Q: How does a nanobody grip a surface made largely of charged side chains, small polar residues and backbone, with only scattered hydrophobic patches? That is the problem at this site on a DUF1330 domain-containing protein from Alphaproteobacteria.

The target sequence is MAKGYWIGRVDVSDPEGYKEYVAANAAVFRKYGARFLVRGGAFESPEGQSRSRNVVLEFADYATALACYHSPEYQAAKALRDGRSEADMLIIEGYDGPQPG

The starting nanobody is ELQLVESGGGLVQAGGSLTVSCAASGFTLKYQAVGWSRQAPGKERELVAMIISRSYTKYADTVEGRFTISRDNAKNTLYLQMNSLKPEDTAMYYCVAKLGDPLDDDPDRGTYWGQGTQVTVSG

Computed backbone of the complex, before any changes:
């Protein structure tokens, strides 16, 4: 069964205030079984546009990834980052088919 | 090879101006958290100016209004324009890049430093 993912790209304007959102989202991510695969790691963006902090979360499947985002608990946590960041969020189904080679 | 190379330091009279620059190689400055710290003899390092994101730049209170940080993405170079210099601004100026998580509580993780360029302000 394919996993589900969040891919988030974020420009944080208020790092101290943003940490309130980070603290609030921990319980939500635990409830939905989210696992960080990427959490603010070093990066290069050689083409196109990017943002300064990038995250990838893994969920058991796509339905779970969607349910987490649309949950009342996550939406309440998300409100804490209003005015403290600009984000592009993508929720996407993973690929579990054949790999090249 | 990740490298940060500062240049443009020197001796300047109080009230004068100076621009220091930092050329980055082995990585692209664009979208990164980059900035300047300084260390005077016998003092701790002090953050001077930091570009946190496209929409947020932070200055130390002691330099705000006098110093301007900027980034030339085409030249992969960071600048610090220093105006109205004071003897208290005398220090080694270091380029710093924070390539790790900007929310990381460990200030050293993912942080790269240049060798520094000396700025001396005589009064």
């Amino acid at each position: 069964m394919a996993k589900g993912y969040w891919i988030g790209r974020v420009d944080v304007s208020d790092p101290e205030g943003y940490k309130e959102y980070v603290a609030a989202n921990a319980a939500v991510f635990r409830k939905y079984g989210a696992r960080f695969l990427v959490r603010g790691g070093a990066f290069e963006s050689p083409e196109g546009q990017s943002r300064s902090r990038n995250v990838v979360l893994e969920f058991a499947d796509y339905a779970t990834a969607l349910a987490c985002y649309h949950s009342p608990e996550y939406q309440a946590a998300k409100a804490l980052r209003d005015g403290r960041s600009e984000a592009d969020m993508l929720i996407i189904e993973g690929y579990d088919g054949p790999q090249p080679g | 090879e990740l490298q940060l190379v500062e240049s443009g330091g020197g001796l300047v009279q109080a009230g004068g101006s100076l621009t220091v620059s930092c050329a980055a190689s082995g990585f692209t400055l664009k979208y990164q958290a980059v900035g300047w710290s300084r260390q005077a003899p016998g003092k701790e390092r002090e953050l001077v100016a930091m570009i946190i994101s496209r929409s947020y730049t932070k200055y130390a209170d002691t330099v705000e209004g006098r110093f301007t940080i900027s980034r030339d993405n085409a030249k992969n170079t960071l600048y610090l324009q220093m105006n109205s210099l004071k003897p208290e601004d005398t220090a080694m100026y270091y380029c710093v890049a924070k390539l790790g998580d900007p929310l990381d509580d460990d200030p050293d993780r993912g942080t790269y430093w240049g060798q520094g360029t000396q700025v001396t302000v005589s009064g």

A: It needs well-placed polar partners to replace the water it displaces, plus packing wherever that is available. At the start, the binder's CDR1 loop lies against target F43, CDR2 meets target D11, and CDR3 reaches target G40 and R53. Numbering is sequential along each chain, not an antibody scheme. All the structures and mutation effects here are computed, not measured.

Q: What does S53G in CDR2 do?

A: Predicted affinity is much higher, and this becomes the best design so far. The serine rests on target D11 and hydrogen-bonds to the V12 backbone, while glycine only grazes target D11 and S52. Binder R54 trades its salt bridge with target D11 for a backbone hydrogen bond, and binder Y31 gains a bond to the target's G48 backbone, though binder L99 loses its bond to A42. Removing the side chain may let the loops settle more comfortably.

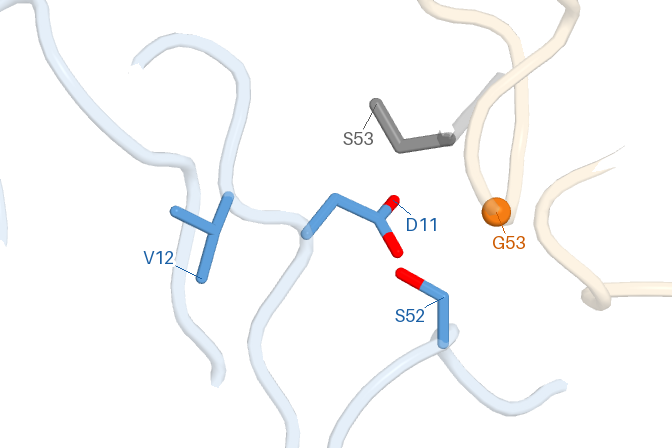
S53G beside target D11, V12 and S52, with the old side chain in gray, the new in orange and target residues in blue. Throughout, dashed lines are the polar contacts of just the one model drawn; only those that persist from model to model count as bonds in the text.

Q: With that glycine kept, what about L103W in CDR3?

A: It is strongly disfavored by the calculation. Leucine nestles against target P15, Y18 and R53, and the tryptophan variant has no reliable pose. The larger ring may fit this partly helical patch poorly.

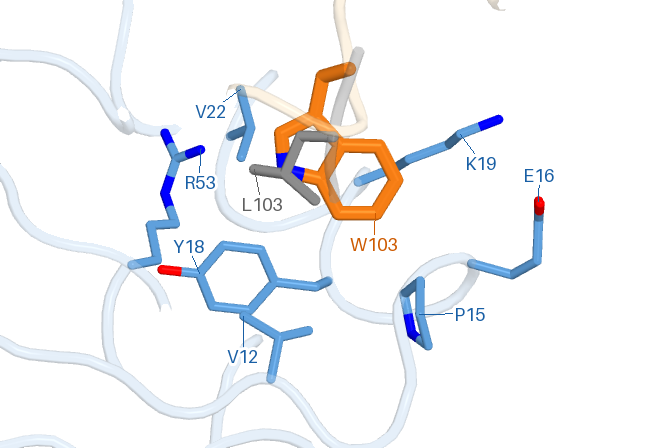
L103W near target P15, Y18, K19 and R53.

Q: How do T28H, G53L and Y56S fare together?

A: They are expected to hurt badly. Beforehand, binder T28 just brushes target E44, G53 lies near target D11, and Y56 leans on target S13. The variant cannot be placed with confidence. Leucine may crowd the space that glycine frees, but no single mutation can be blamed.

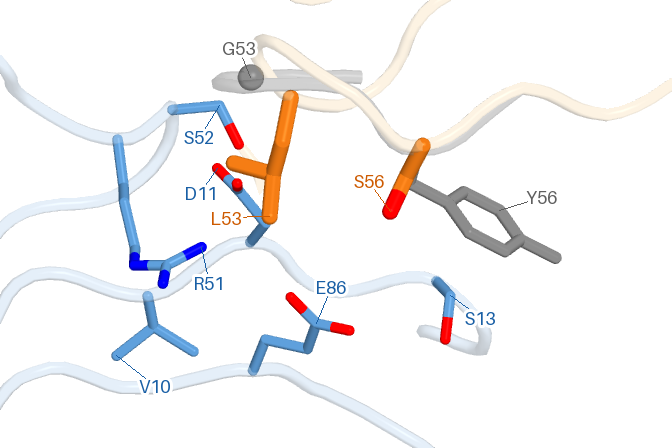
G53L and Y56S near target D11, S13 and S52, with the variant laid onto the earlier pose.

Q: And P102Q in CDR3?

A: Predicted affinity is essentially unchanged, so proline stays. Glutamine lies against target G40 instead of R53, and binder R54 gains a hydrogen bond to the target's S50 backbone. It looks like an even trade.

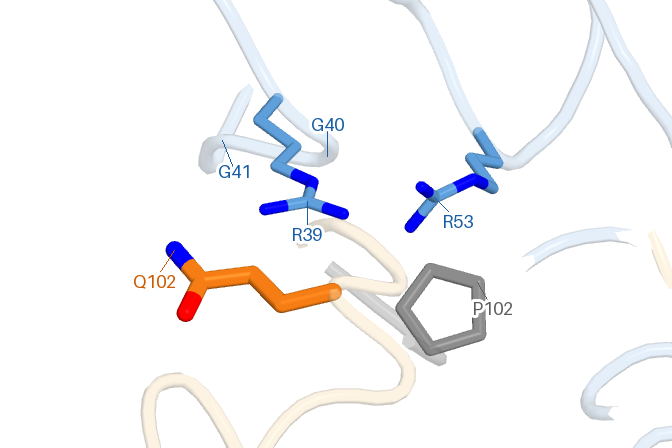
P102Q near target G40 and R53, with the old binder laid onto the new pose.

Q: What comes of Y31R, R54Q and G100A?

A: The set is predicted to impair binding severely. It removes the Y31 ring, which spreads over target F43, S45 and Q49 through R51, and the R54 charge, which pairs with target D88. It also adds a methyl group near target G40. Without a dependable new pose, the share of each is unknown.

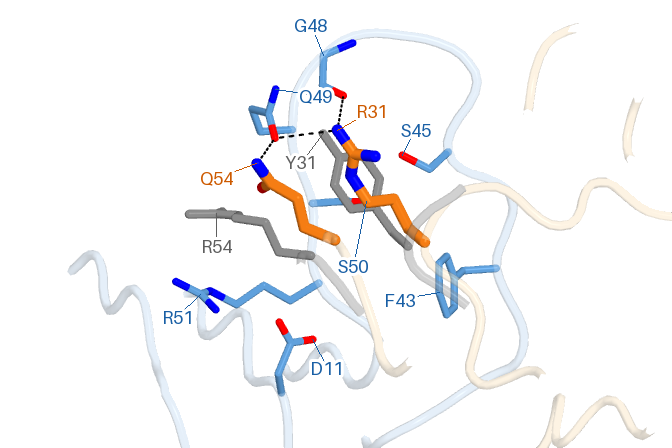
Y31R and R54Q near target D11, F43, S50 and R51.

Q: What about G53E alone?

A: Predicted affinity is far lower, and no convincing pose emerges. Where glycine skims target D11 and S52, glutamate would put bulk and negative charge beside an aspartate. Either could be responsible.

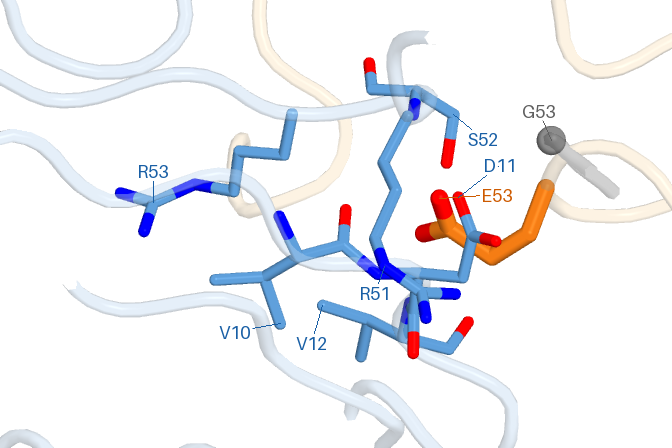
G53E near target D11 and S52, with the variant laid onto the earlier pose.

Q: And G53D with K58T and D101N?

A: The calculation strongly disfavors them, leaving the pose uncertain. Aspartate again brings an acid toward target D11, and asparagine cannot keep the salt bridge from binder D101 to target R53. Binder K58 has only a glancing contact with target S13 to lose. This step cannot separate these effects.

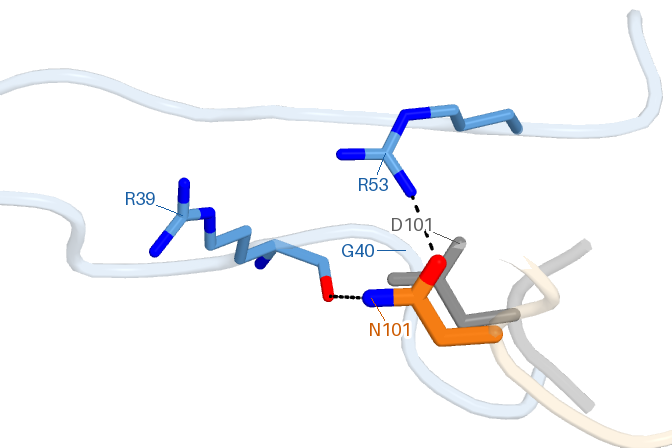
D101N beside target R39, G40 and R53.

Q: What does P102Y do?

A: It is predicted to improve binding and is carried forward. Proline rests only on target R53, whereas tyrosine also covers target V12 and S52, hydrogen-bonding to S52 and the V12 backbone. A ring tipped with a hydroxyl seems to suit these partly polar strands. Binder R54 also bonds to the target's S50 backbone, but it does so with P102Q too, without a net benefit.

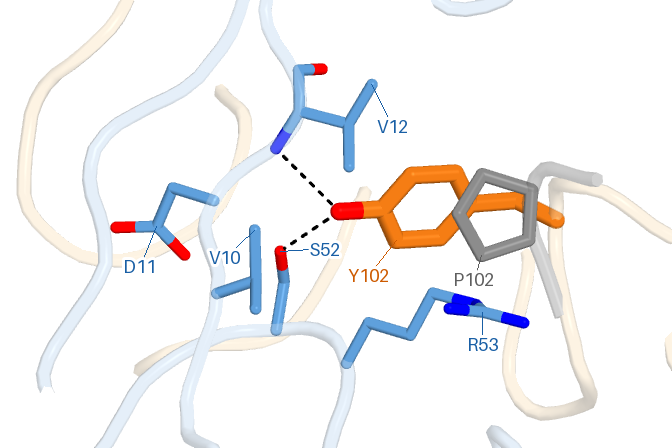
P102Y beside target V12, S52 and R53.

Q: How about L29F, A33I and G110H?

A: Together they are expected to help, and all three join the best design so far. In CDR1, I33 reaches target S52, where alanine makes no lasting contact. Binder positions 29 and 110 have no persistent target contact before or after. In CDR2, I52 now meets target D11 and S55 hydrogen-bonds to it. The mutations may reposition that loop, though the credit belongs to the group.

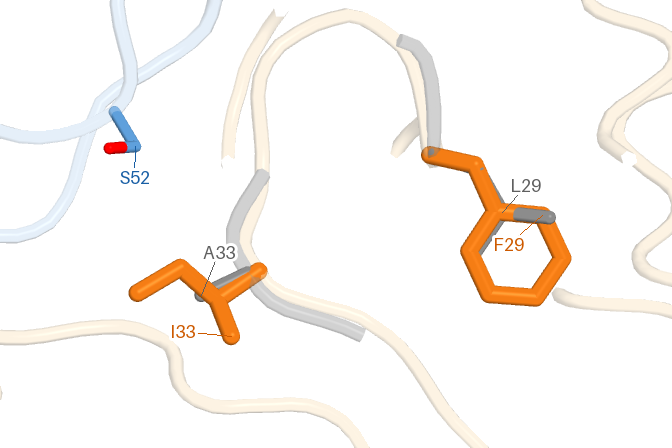
A33I and L29F with target S52.

Q: From there, what do I33A, G53S and S55G do?

A: Predicted affinity is much lower. Alanine lets go of target S52, and glycine gives up the hydrogen bonds from binder S55 to target D11 and R51. The restored serine bonds to the target's V12 backbone again, while binder R54 switches its salt bridge from target D88 to D11. This partly recreates the starting arrangement, which appears to be the poorer fit.

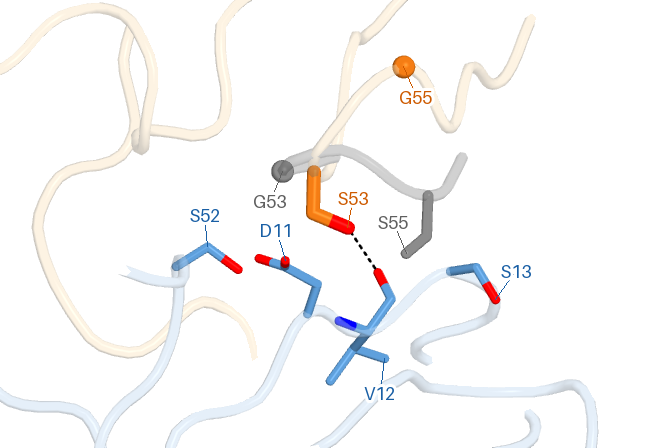
S55G and G53S near target D11, V12 and S52, with the old binder laid onto the new pose.

Q: What about I33L by itself?

A: It is expected to hurt greatly. Leucine loses isoleucine's contact with target S52, binder Y31 loses its hold on target G48 and Q49, and binder Q32 no longer rests against target F43. The two side chains are the same size, so isoleucine's branch near the backbone may be what braces CDR1.

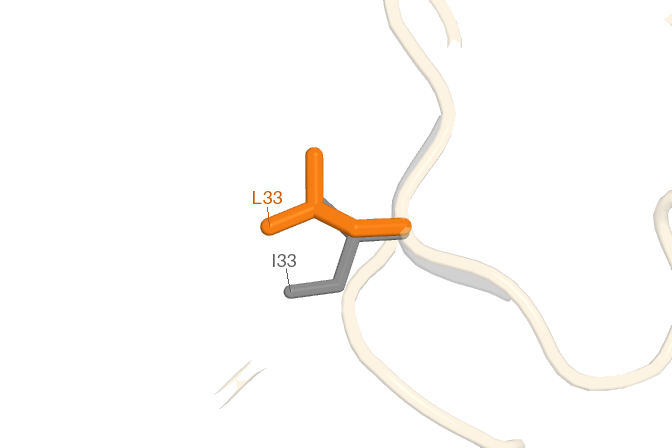
I33L, with the old binder laid onto the new pose and no target residue close enough to draw.

Q: And I52L in CDR2?

A: That is disfavored by the calculation. The side chain moves from target D11 to S13, and binder S55 loses its hydrogen bonds and packing with D11. Isoleucine's shape probably helps align that polar contact.

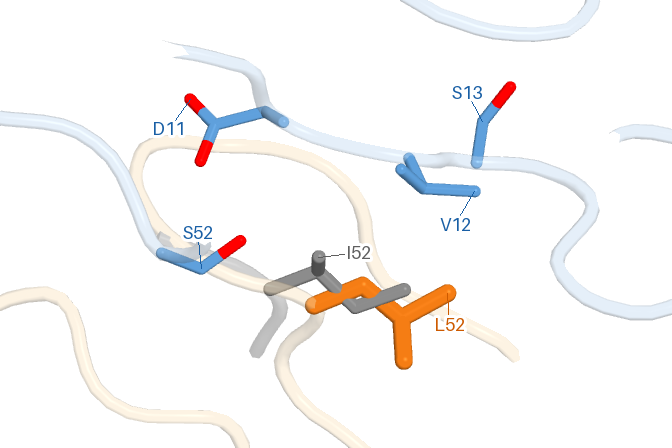
I52L near target D11, V12 and S13.

Q: What happens with R54P, S55R and L103W?

A: They are predicted to impair binding greatly. Proline, lacking both charge and a backbone NH, loses arginine's bonds to target D11, S50 and D88. Binder R55 forms a salt bridge with target E86 but abandons D11. Tryptophan keeps target Y18 while exchanging P15 and R53 for K19 and V22. The new contacts apparently do not repay the losses.

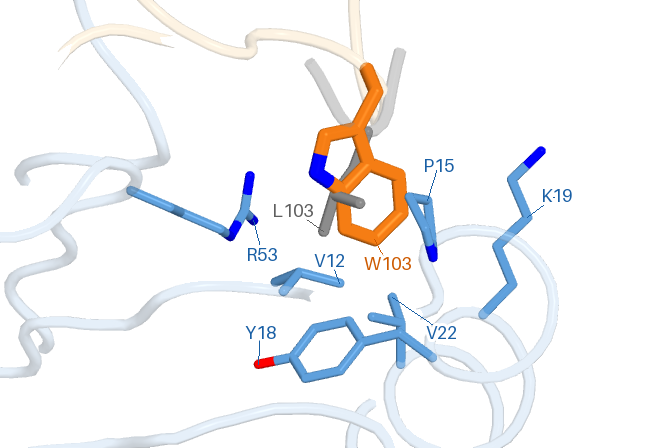
L103W among target P15, Y18, K19, V22 and R53.

Q: And I33A, G53S and Y102P?

A: Predicted affinity is far lower with these reversions. Alanine and proline both lose target S52, and proline retains only target R53. Serine regains its contacts with target D11 and V12, but binder R54 loses its backbone hydrogen bond with D11. This agrees with the earlier steps without ranking the three positions.

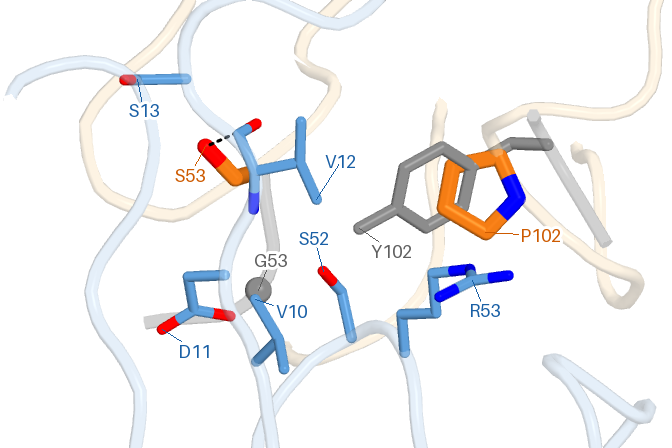
Y102P and G53S near target D11, V12, S52 and R53.

Q: What does R54Q do alone?

A: The calculation disfavors it heavily. Glutamine keeps the hydrogen bond to the target's S50 backbone but loses the D88 salt bridge and the backbone bond with D11. Binder S55 also detaches from target D11. Arginine therefore seems worth having despite the like charge of target R51 nearby.

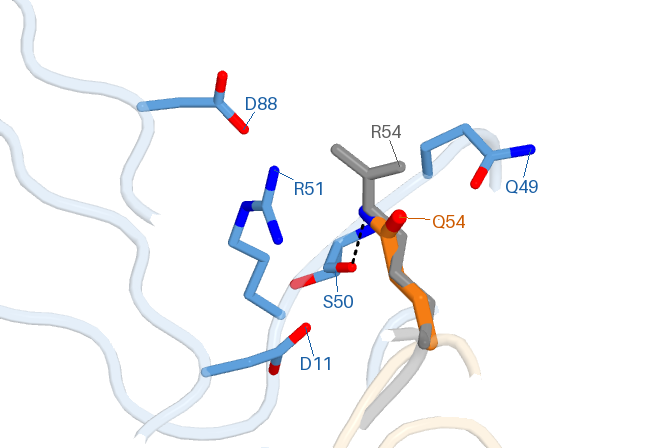
R54Q near target D11, S50, R51 and D88.

Q: How does G100F in CDR3 fare?

A: It is expected to hurt. Glycine lightly touches target G40 through A42, and the added ring finds no real packing there. Meanwhile, binder I52 and S55 lose contacts with target D11. The local contacts do not explain the result, so the effect may be indirect.

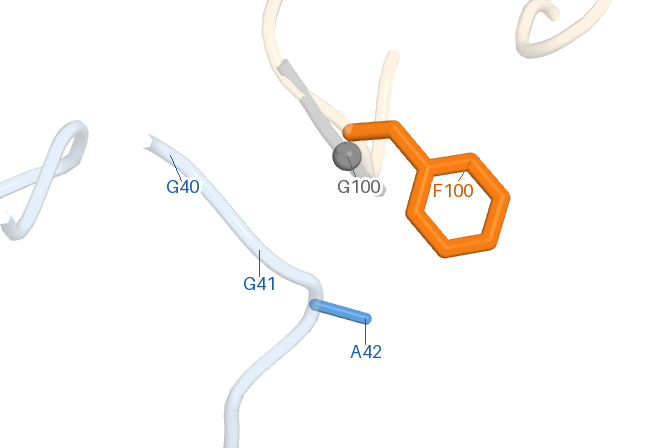
G100F beside target G40, G41 and A42.

Q: What about Y31Q, Y56S and L99V?

A: Predicted affinity is lower. Glutamine still lies against target F43, S45 and S50 but loses Q49 and the bond to the G48 backbone. Serine keeps none of binder Y56's contacts with target D11 through S13, S85 and E86. Valine, like leucine, hardly reaches target A42. The lost rings are plausible causes, though neither is isolated here.

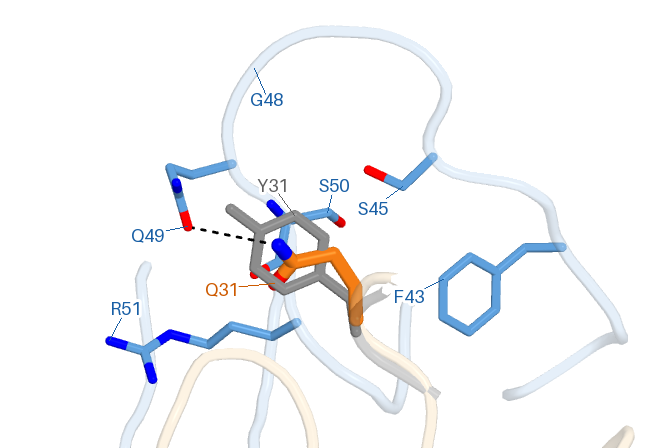
Y31Q near target F43, S45, G48, Q49 and S50.

Q: And Y56H?

A: It is predicted to impair binding. Histidine holds only target S13, losing tyrosine's wider packing and its hydrogen bonds to the backbone of target S85 and E86. Binder S55 again separates from target D11. A smaller aromatic ring seems unable to replace tyrosine's reach and hydroxyl.

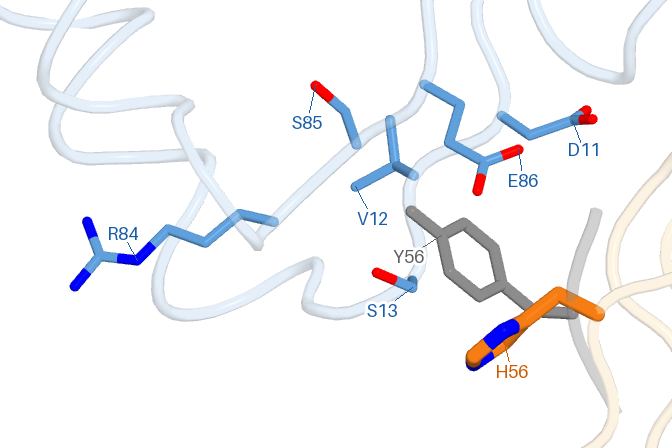
Y56H near target D11, S13, S85 and E86.

Q: Which design comes out best overall?

A: The one carrying L29F, A33I, S53G, P102Y and G110H. Its predicted affinity is much higher than that of the starting nanobody, with moderate confidence in the modelled interface.

Its sequence is ELQLVESGGGLVQAGGSLTVSCAASGFTFKYQIVGWSRQAPGKERELVAMIIGRSYTKYADTVEGRFTISRDNAKNTLYLQMNSLKPEDTAMYYCVAKLGDYLDDDPDRHTYWGQGTQVTVSG

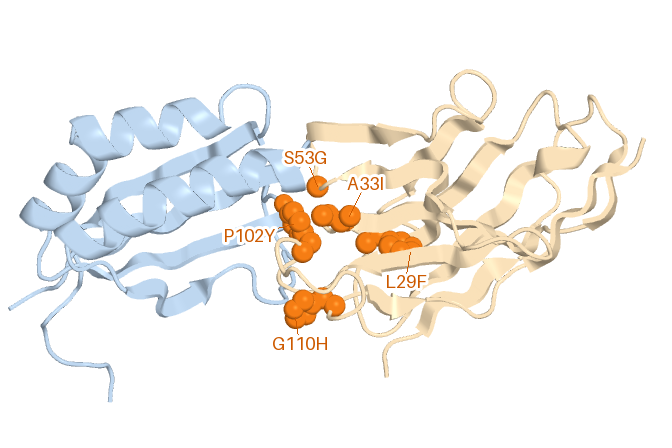
The final complex, with the target pale blue, the binder pale orange and side chains that differ from the start as orange spheres.

Q: So what does this target want from a binder?

A: The predictions favor a CDR2 closely fitted around target D11. On the binder, that means isoleucine at 52, glycine at 53, arginine at 54 to pair with target D88, serine at 55 to hydrogen-bond with D11, and tyrosine at 56 to reach the target's S85 and E86 backbone. Many disfavored variants lose the link between binder S55 and target D11, even when mutated elsewhere.

In the other loops, they favor tyrosines at binder 31 and 102, which combine packing with hydrogen bonds, isoleucine at 33 against target S52, and leucine at 103 against target P15 and Y18. The best design also keeps binder Q32 on target F43 and binder D101 paired with target R53, though neither is tested alone.

They argue against adding a side chain at binder 53, large rings at 100 or 103, removing the charge at 54, and replacing isoleucine with leucine at 33 or 52. On this surface, side-chain shape appears to matter largely because it keeps polar partners aligned.